User: The target, from a Prevotella AAA family ATPase, is: MKRKIYQQLLKWKENKDRKPLMLLGARQVGKTWIMQHFGEREYNKVAYVNCDDEPRMKQLFDLDYDINRILMTLQAITGVKVTPGDTLIILDEIQEIPRGLHSLKYFCEKAPEYHLTSSSCHPKIFVKEFSYF

The starting design, a 76-residue minibinder, is: PKILLRERTFNFLGVKVVSRDYRDGDYLIAEVEAGKHKLVYRIFFPGDDEELREELFEEAKKFNLIILANILEEEQ

Here is the predicted structure of the unmutated complex.
């Protein structure tokens, strides 16, 4: 199972039309580990945020969905410079951020060059990709 | 080839919404369409567990509708 999920992450990374990706699962079934392991092996940098543990994320989308502002905030939180293709962004527990799911629309529209993954709770592990048209 | 499993039409927050569930090989596709907006989740699901499949479709539809609700609020 985890090997098949990892292969899906690899296919996603290499797809030029990649869309924001979400990994569903629980921490005890390896959701967070799979995402961080993938990022550490396949990217030069990983910008990881646990949205449940970071107060600055709670208001991230209250003002607007300006991609530059959001990326600067993520860089300030993580200490990692975020560049397209070089950095994997991981928004763990995205359901803890008001309008977090809605932000996927703006990443689809305005920042497809950034490699964005997120996670949410589920009893079993799944990978899903969000597209807006 | 993408196979349509189910299509539902309903009113949501004052607009007509069409929900379509597809199977495409090892993937499930949960689509919500409302006016000019089309929201899609594509889920890697190589198994054939029917109960789990239906749970995934329902969850994806909920996520799509949350995003749609925010879209409609922004348009008002």
């Amino acid at each position: 199972m985890k090997r098949k999920i990892y292969q899906q992450l690899l296919k996603w990374k290499e797809n030029k039309d990649r869309k924001p990706l979400m990994l569903l699962g629980a921490r005890q079934v390896g959701k967070t580990w799979i995402m961080q392991h993938f990022g550490e092996r396949e990217y030069n940098k990983v910008a990881y945020v646990n949205c449940d543990d970071e107060p600055r994320m709670k208001q991230l989308f209250d003002l607007d969905y300006d991609i530059n502002r959001i990326l600067m905030t993520l860089q300030a939180i993580t200490g990692v410079k975020v560049t397209p293709g070089d950095t994997l962004i991981i928004l763990d527990e995205i359901q803890e951020i008001p309008r977090g799911l809605h932000s996927l629309k703006y990443f689809c529209e305005k920042a497809p060059e950034y490699h964005l993954t997120s996670s949410s709770c589920h009893p079993k592990i799944f990978v899903k990709e969000f597209s807006y048209f | 080839p993408k196979i349509l499993l189910r299509e539902r039409t309903f009113n949501f927050l004052g607009v007509k919404v069409v929900s379509r569930d597809y199977r495409d090989g090892d993937y499930l596709i949960a689509e919500v369409e409302a006016g000019k907006h089309k929201l899609v989740y594509r889920i890697f699901f190589p198994g054939d567990d029917e109960e789990l499949r239906e749970e995934l479709f329902e969850e994806a539809k909920k996520f799509n509708l949350i995003i749609l609700a925010n879209i409609l609020e922004e348009e008002q």

Where do they meet?

Expert: The binder's fourth strand pairs with the target's last strand, from Val127 to Phe133. The binder's helix lies against target residues including Leu101, His102 and Tyr106, while its third strand reaches target Gln8. All structures here are computer models, and the binding effects are predicted from them, not measured. Each variant carries swaps in the binder and is compared with the reference, the best design so far.

User: True or false: p.Glu59Phe would outperform the starting design.

Expert: False, it is predicted to do far worse. Glu59, on the binder's helix, forms a salt bridge with target Lys128, and with phenylalanine no reliable complex emerges. A bulky, uncharged ring probably suits that lysine's surroundings poorly.

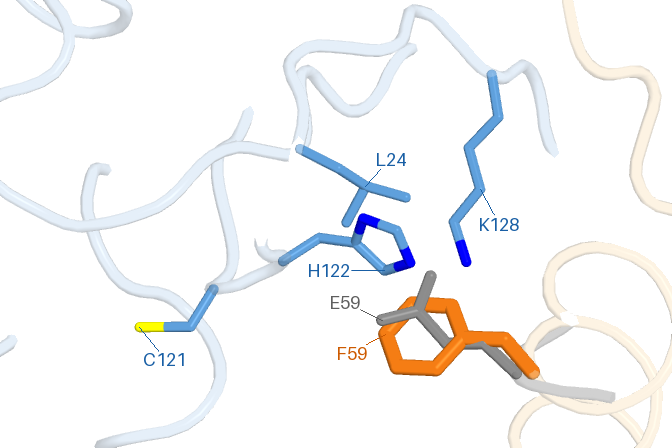
The p.Glu59Phe swap near target Leu24, His122 and Lys128, with the old side chain gray, the new one orange and target residues blue. Only one of the repeated predictions is pictured each time, with dashes for its possible hydrogen bonds; the text counts only contacts that most of the models share.

User: How does p.Phe45Tyr alter recognition of the target?

Expert: Predicted recognition is about the same. Either ring at this binder loop position rests against target Phe126, so the added hydroxyl seems to contribute little.

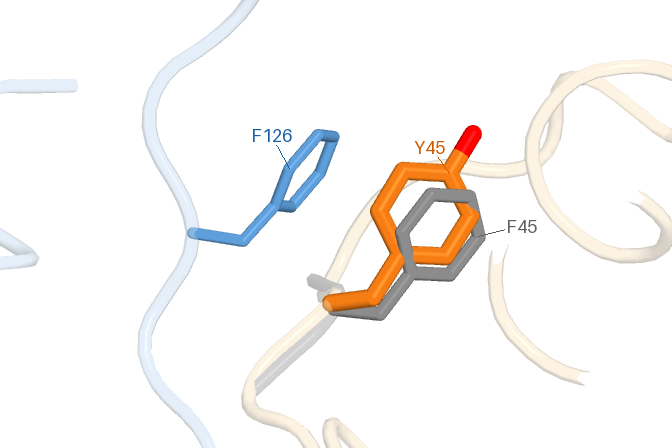
The p.Phe45Tyr swap beside target Phe126.

User: Quick check on p.Glu74Thr: gain, loss or wash?

Expert: A predicted loss. Glu74, near the end of the binder's helix, hydrogen-bonds to target His102 and Tyr106. Threonine only grazes them, probably being too short to replace those bonds.

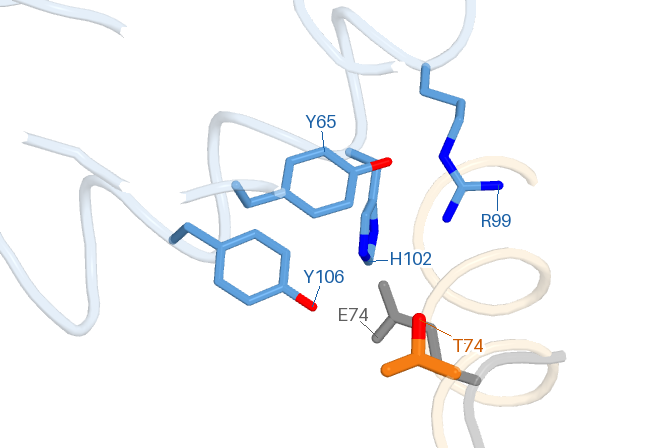
The p.Glu74Thr swap near target His102 and Tyr106.

User: Could p.Leu52Glu boost binding?

Expert: Yes, binding is predicted to improve. Leu52, early in the binder's helix, leans on target Phe126. Glutamate instead lies against target Lys124 and forms a salt bridge with it. Engaging that loop lysine plausibly explains the gain, and this variant becomes the reference.

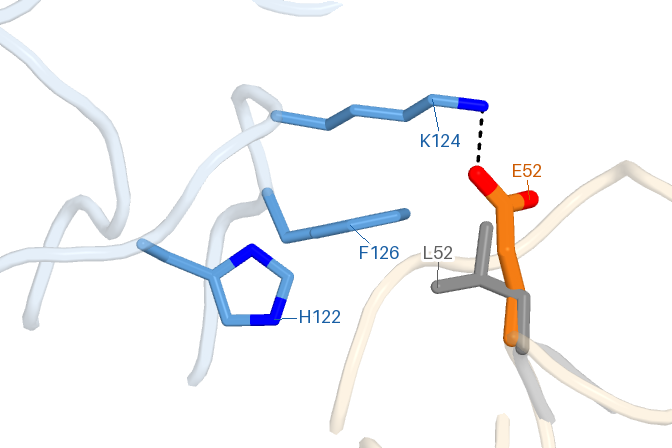
The p.Leu52Glu swap near target His122, Lys124 and Phe126.

User: Is binding lost with p.Lys16Glu?

Expert: No, it is predicted to be preserved. Neither side chain, on the binder's second strand, makes lasting contact with the target, which is probably why the charge reversal matters little.

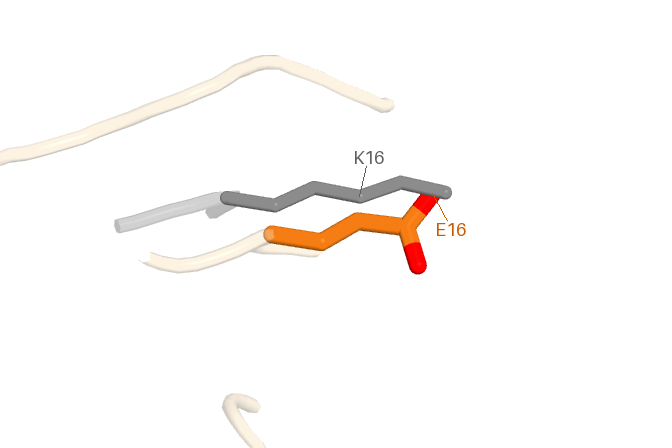
The p.Lys16Glu swap, with no target residue close enough to draw.

User: Suppose we introduce p.Tyr27Ile. What happens to binding?

Expert: It decreases in the model. Tyr27, on the binder's third strand, rests against target Gln8 and hydrogen-bonds to it. Isoleucine is shorter, has no hydroxyl and loses touch with the target, which may account for the drop.

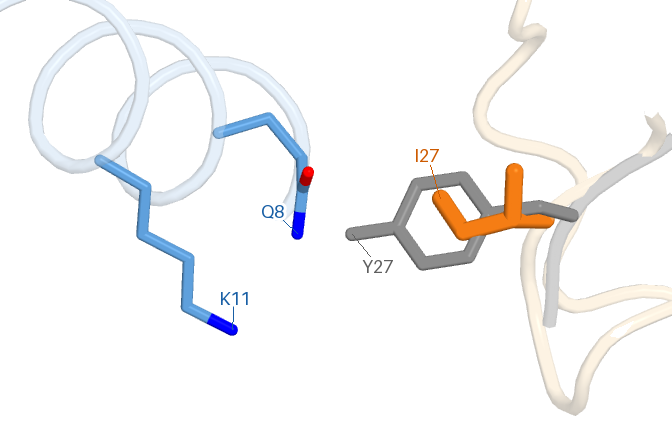
The p.Tyr27Ile swap near target Gln8 and Lys11.

User: True or false: p.Leu39Gln would beat the reference.

Expert: False, it is predicted to fall far behind. Leu39, on the binder's pairing strand, sits against target Phe130. With glutamine the model finds no convincing placement, suggesting that this aromatic patch needs a nonpolar partner.

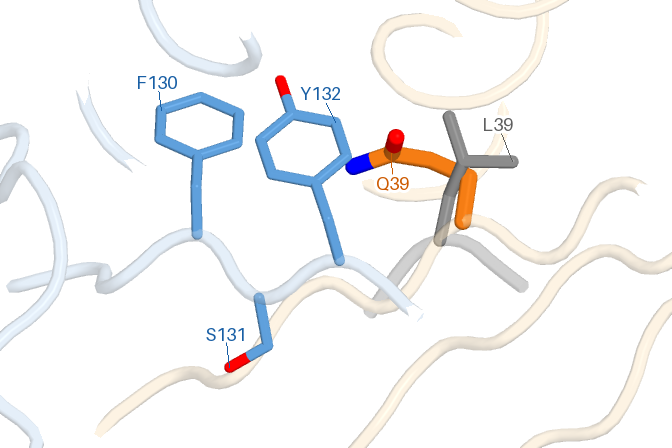
The p.Leu39Gln swap near target Phe130, Ser131 and Tyr132.

User: What does p.Glu52Asp do to recognition?

Expert: Predicted recognition improves. Aspartate keeps the packing and salt bridge with target Lys124 and also touches target Phe126. The shorter side chain may fit more snugly between them. Asp52 is carried forward in the new reference.

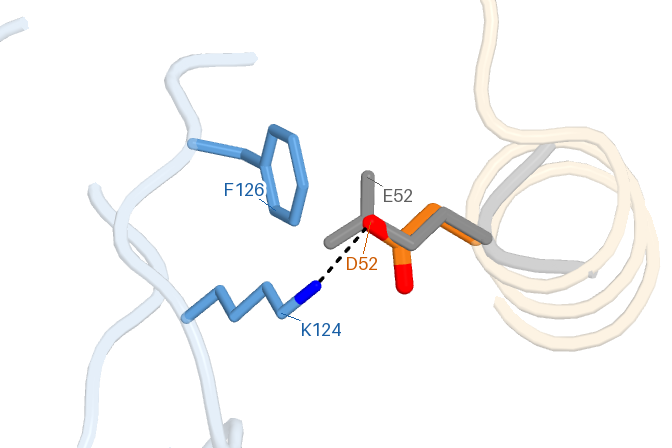
The p.Glu52Asp swap beside target Lys124 and Phe126.

User: Is p.Ile71Glu a gain, a loss or a wash?

Expert: A large predicted loss. Ile71, on the binder's helix, nestles against target Lys105 and Tyr132, and glutamate leaves the complex without a dependable arrangement. Despite the lysine's charge, this spot probably favors nonpolar contact with its hydrocarbon stem and the tyrosine ring.

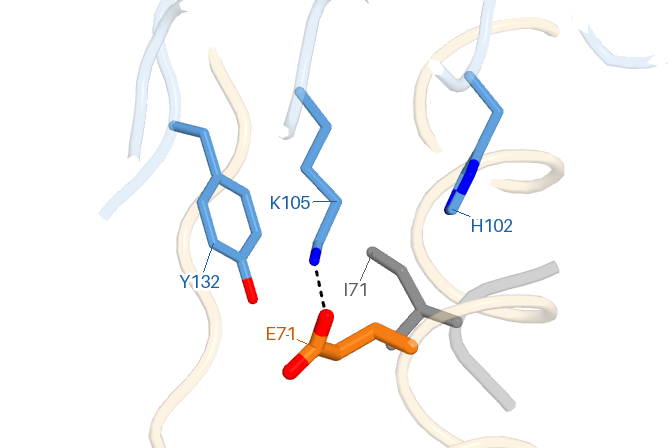
The p.Ile71Glu swap near target His102, Lys105 and Tyr132.

User: Could p.Ile71Arg strengthen binding?

Expert: No, it is predicted to weaken binding sharply. Replacing the isoleucine beside target Lys105 and Tyr132 again leaves the docking uncertain. Since both charges fare badly, the likely need is a compact hydrophobic side chain.

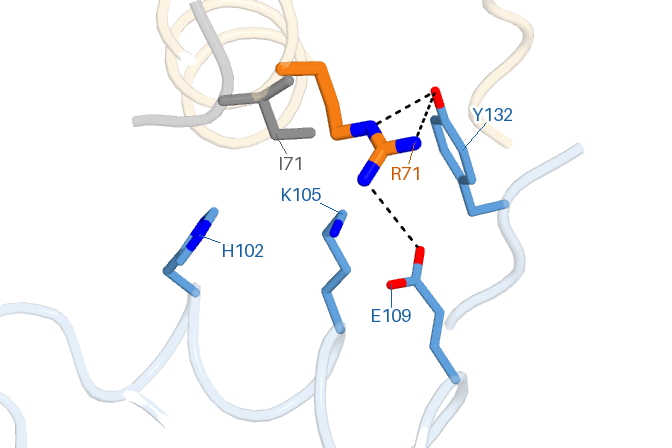
The p.Ile71Arg swap near target Lys105, Glu109 and Tyr132.

User: Does p.His37Met + p.Ile66Trp cost any binding?

Expert: Yes, predicted binding declines steeply. In the reference, binder His37 on the pairing strand touches and hydrogen-bonds to target Tyr132, while binder Ile66 on the helix meets target Leu101. The variant yields no trustworthy complex. Methionine may forfeit the hydrogen bond, or tryptophan may crowd the leucine, but the two effects cannot be separated.

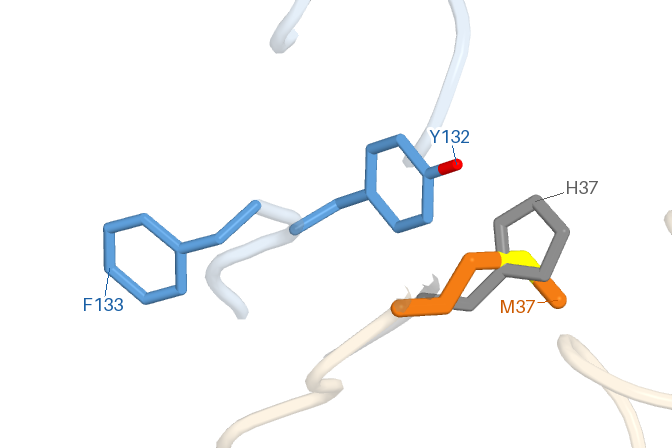
The p.His37Met swap near target Tyr132 and Phe133, with the variant laid onto the earlier design's pose.

User: What happens if we introduce p.Asp52Phe + p.Asn64Gln?

Expert: Predicted binding stays put. Phe52 keeps contact with target Lys124 and Phe126 but gives up the salt bridge. On the same helix, Asn64 only brushes target Phe130, and glutamine makes no steady contact. Elsewhere, binder Arg42 gains a salt bridge to target Glu129, while binder Phe45 leaves target Phe126 and binder Glu59 leaves target Leu24. These changes may offset one another, so an acid at 52 may not be essential. The reference keeps Asp52.

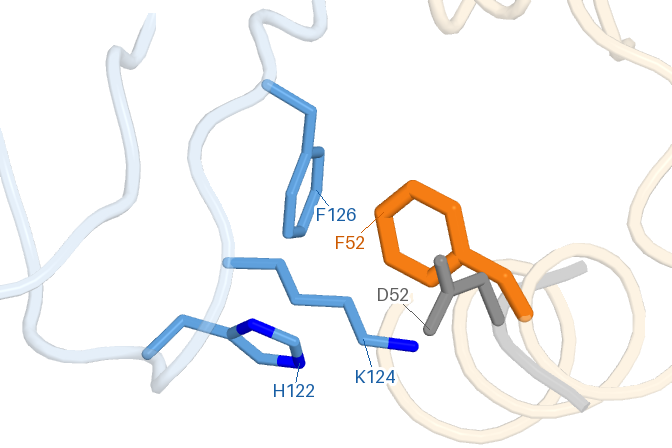
The p.Asp52Phe swap near target His122, Lys124 and Phe126.

User: True or false: p.Glu55Ala would outdo the reference.

Expert: False, the two are predicted to tie. Glu55, on the binder's helix, only skims target His122, so alanine seems to sacrifice little by losing that contact.

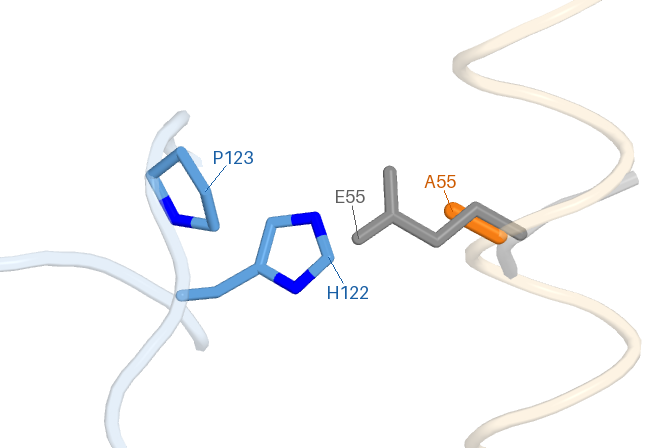
The p.Glu55Ala swap near target His122 and Pro123.

User: How does p.Leu39Lys affect recognition?

Expert: Predicted recognition worsens greatly. Without the leucine against target Phe130, the binder again has no well-defined place on the target. Lysine and glutamine both put a polar tip at this aromatic patch, which is probably their shared problem.

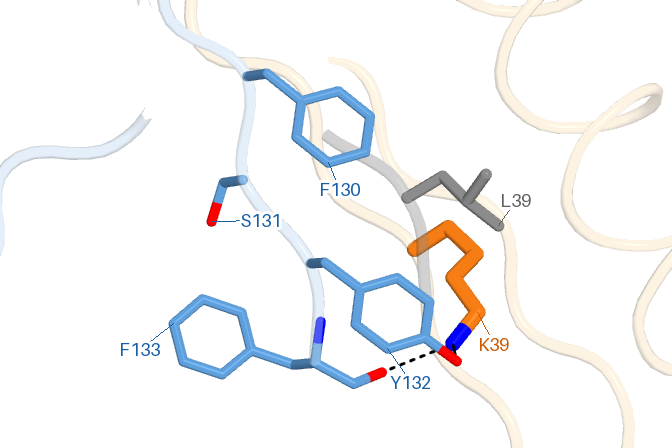
The p.Leu39Lys swap near target Phe130, Tyr132 and Phe133.

User: Gain, loss or wash for p.Tyr27Ser + p.Leu56Met?

Expert: A predicted wash. Serine loses the tyrosine's hydrogen bonds, which in this reference reach target Gln8 and Lys11. On the helix, methionine touches target Phe126 as leucine does. Nearby contacts shuffle: target Phe126 trades binder Phe45 and Asp52 for Ile43, and binder Phe44 shifts from target Lys4 to Val127, leaving Lys4 to Phe45. That repacking might compensate, but the contacts do not settle why losing Tyr27 is tolerated here and costly with isoleucine.

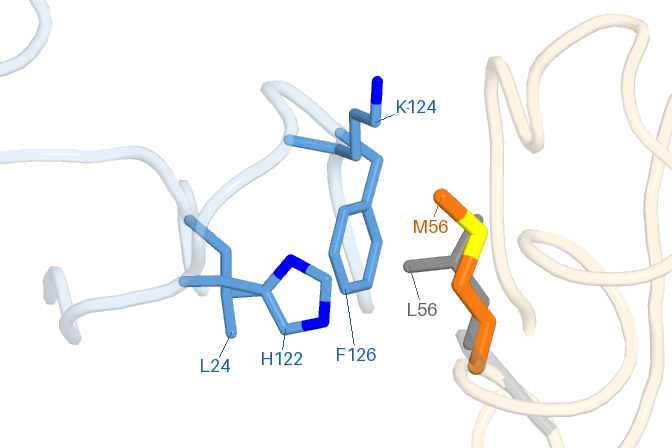
The p.Leu56Met swap near target Leu24, His122, Lys124 and Phe126.

User: Might p.Arg42Lys tighten binding?

Expert: No, predicted binding stays level. This position on the pairing strand hydrogen-bonds to target Glu129 backbone to backbone, which lysine does too, while keeping the positive charge.

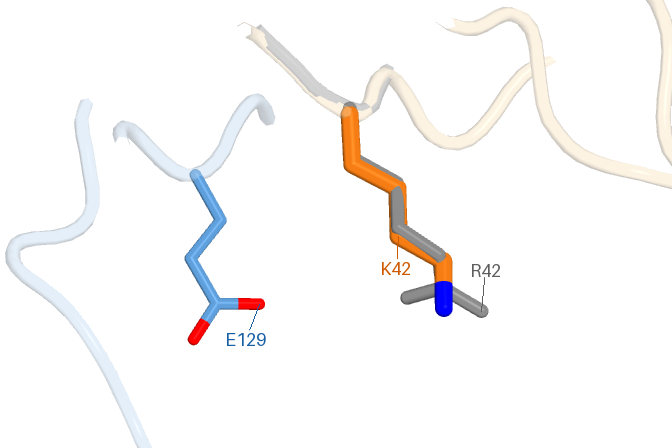
The p.Arg42Lys swap beside target Glu129.

User: Is binding lost with p.Glu55Ser + p.Glu74Leu?

Expert: Yes, it is predicted to decline. Serine at 55, like glutamate, has only marginal contact with target His122. Leucine at 74 still touches target His102 but cannot hydrogen-bond to it or to Tyr106, and a new salt bridge from binder Arg42 to target Glu129 does not make up the difference. The swaps come together, but the separate results for Ala55 and Thr74 point to position 74 as the likelier cause.

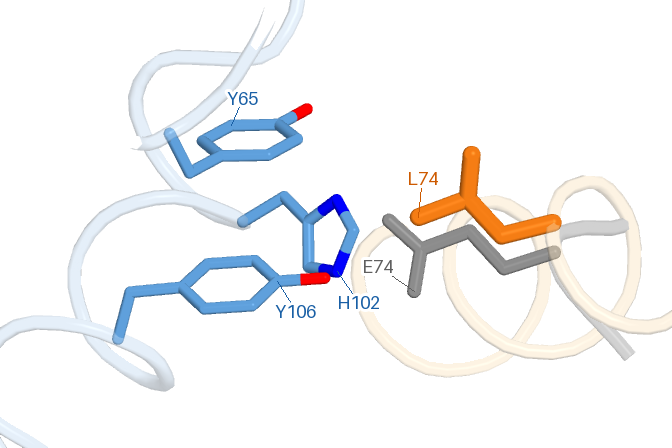
The p.Glu74Leu swap near target Tyr65, His102 and Tyr106.

User: Say we introduce p.Tyr41Asp + p.Phe63Met. What happens?

Expert: Predicted binding increases, and this variant becomes the reference. Tyr41, on the pairing strand, spans target Lys128, Glu129 and Phe130; aspartate touches only Lys128 but forms a salt bridge with it. On the helix, methionine keeps Phe63's contacts with target Met22 and Leu101 while releasing Lys128. Binder Glu59 loses its salt bridge to that lysine and its contact with target Leu24. Binder Asp52 leaves target Phe126, and binder Phe44 gains target Val127.

The lysine thus changes partners, and flexible methionine may make room for that, though neither swap can be credited alone.

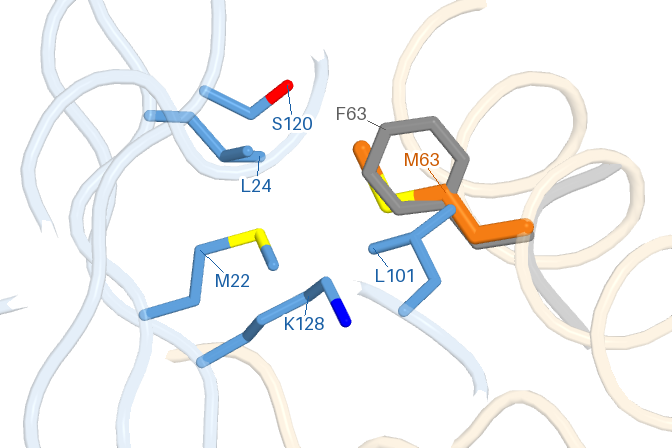
The p.Phe63Met swap near target Met22, Leu24, Leu101 and Lys128.

User: Which design comes out best overall?

Expert: That last variant, which differs from the start by p.Tyr41Asp + p.Leu52Asp + p.Phe63Met. It is predicted to bind far better than the starting design, with a confidently modelled interface.

Its sequence is: PKILLRERTFNFLGVKVVSRDYRDGDYLIAEVEAGKHKLVDRIFFPGDDEEDREELFEEAKKMNLIILANILEEEQ

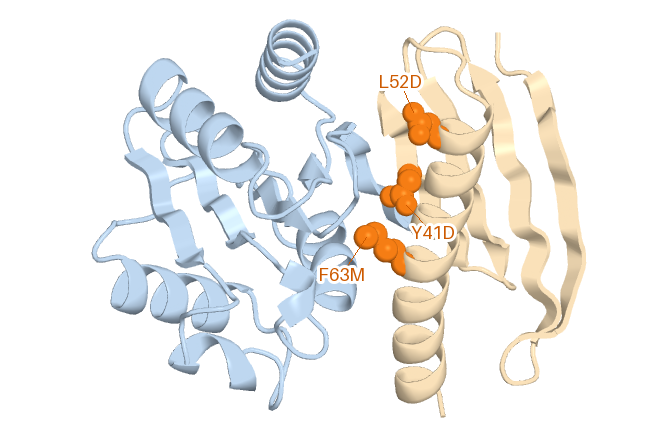
The final complex, with the target pale blue, the binder pale orange and side chains that differ from the start as orange spheres.

User: So what does this target want from a binder?

Expert: The predictions favor a strand that pairs with the target's last strand through the backbone of binder positions 38, 40, 42 and 44, backed by hydrophobic side chains. Binder Leu39 against target Phe130, and binder Ile71 against target Lys105 and Tyr132, are especially sensitive. Nonpolar residues at binder positions 63, 66 and 67 cover target Leu101.

Around that core, the predictions favor well-placed acids: binder Asp52 for target Lys124, binder Asp41 for target Lys128 (seen only together with Met63), and binder Glu74 for hydrogen bonds to target His102 and Tyr106. Binder Tyr27 is worth keeping for target Gln8, although one double swap manages without it. Binder positions 16 and 55 look permissive, and 42 and 45 accept conservative swaps.

The changes to avoid are polar or charged residues at 39, either charge at 71, phenylalanine at 59, isoleucine at 27, Met37 combined with Trp66, and side chains at 74 that give up its hydrogen bonds.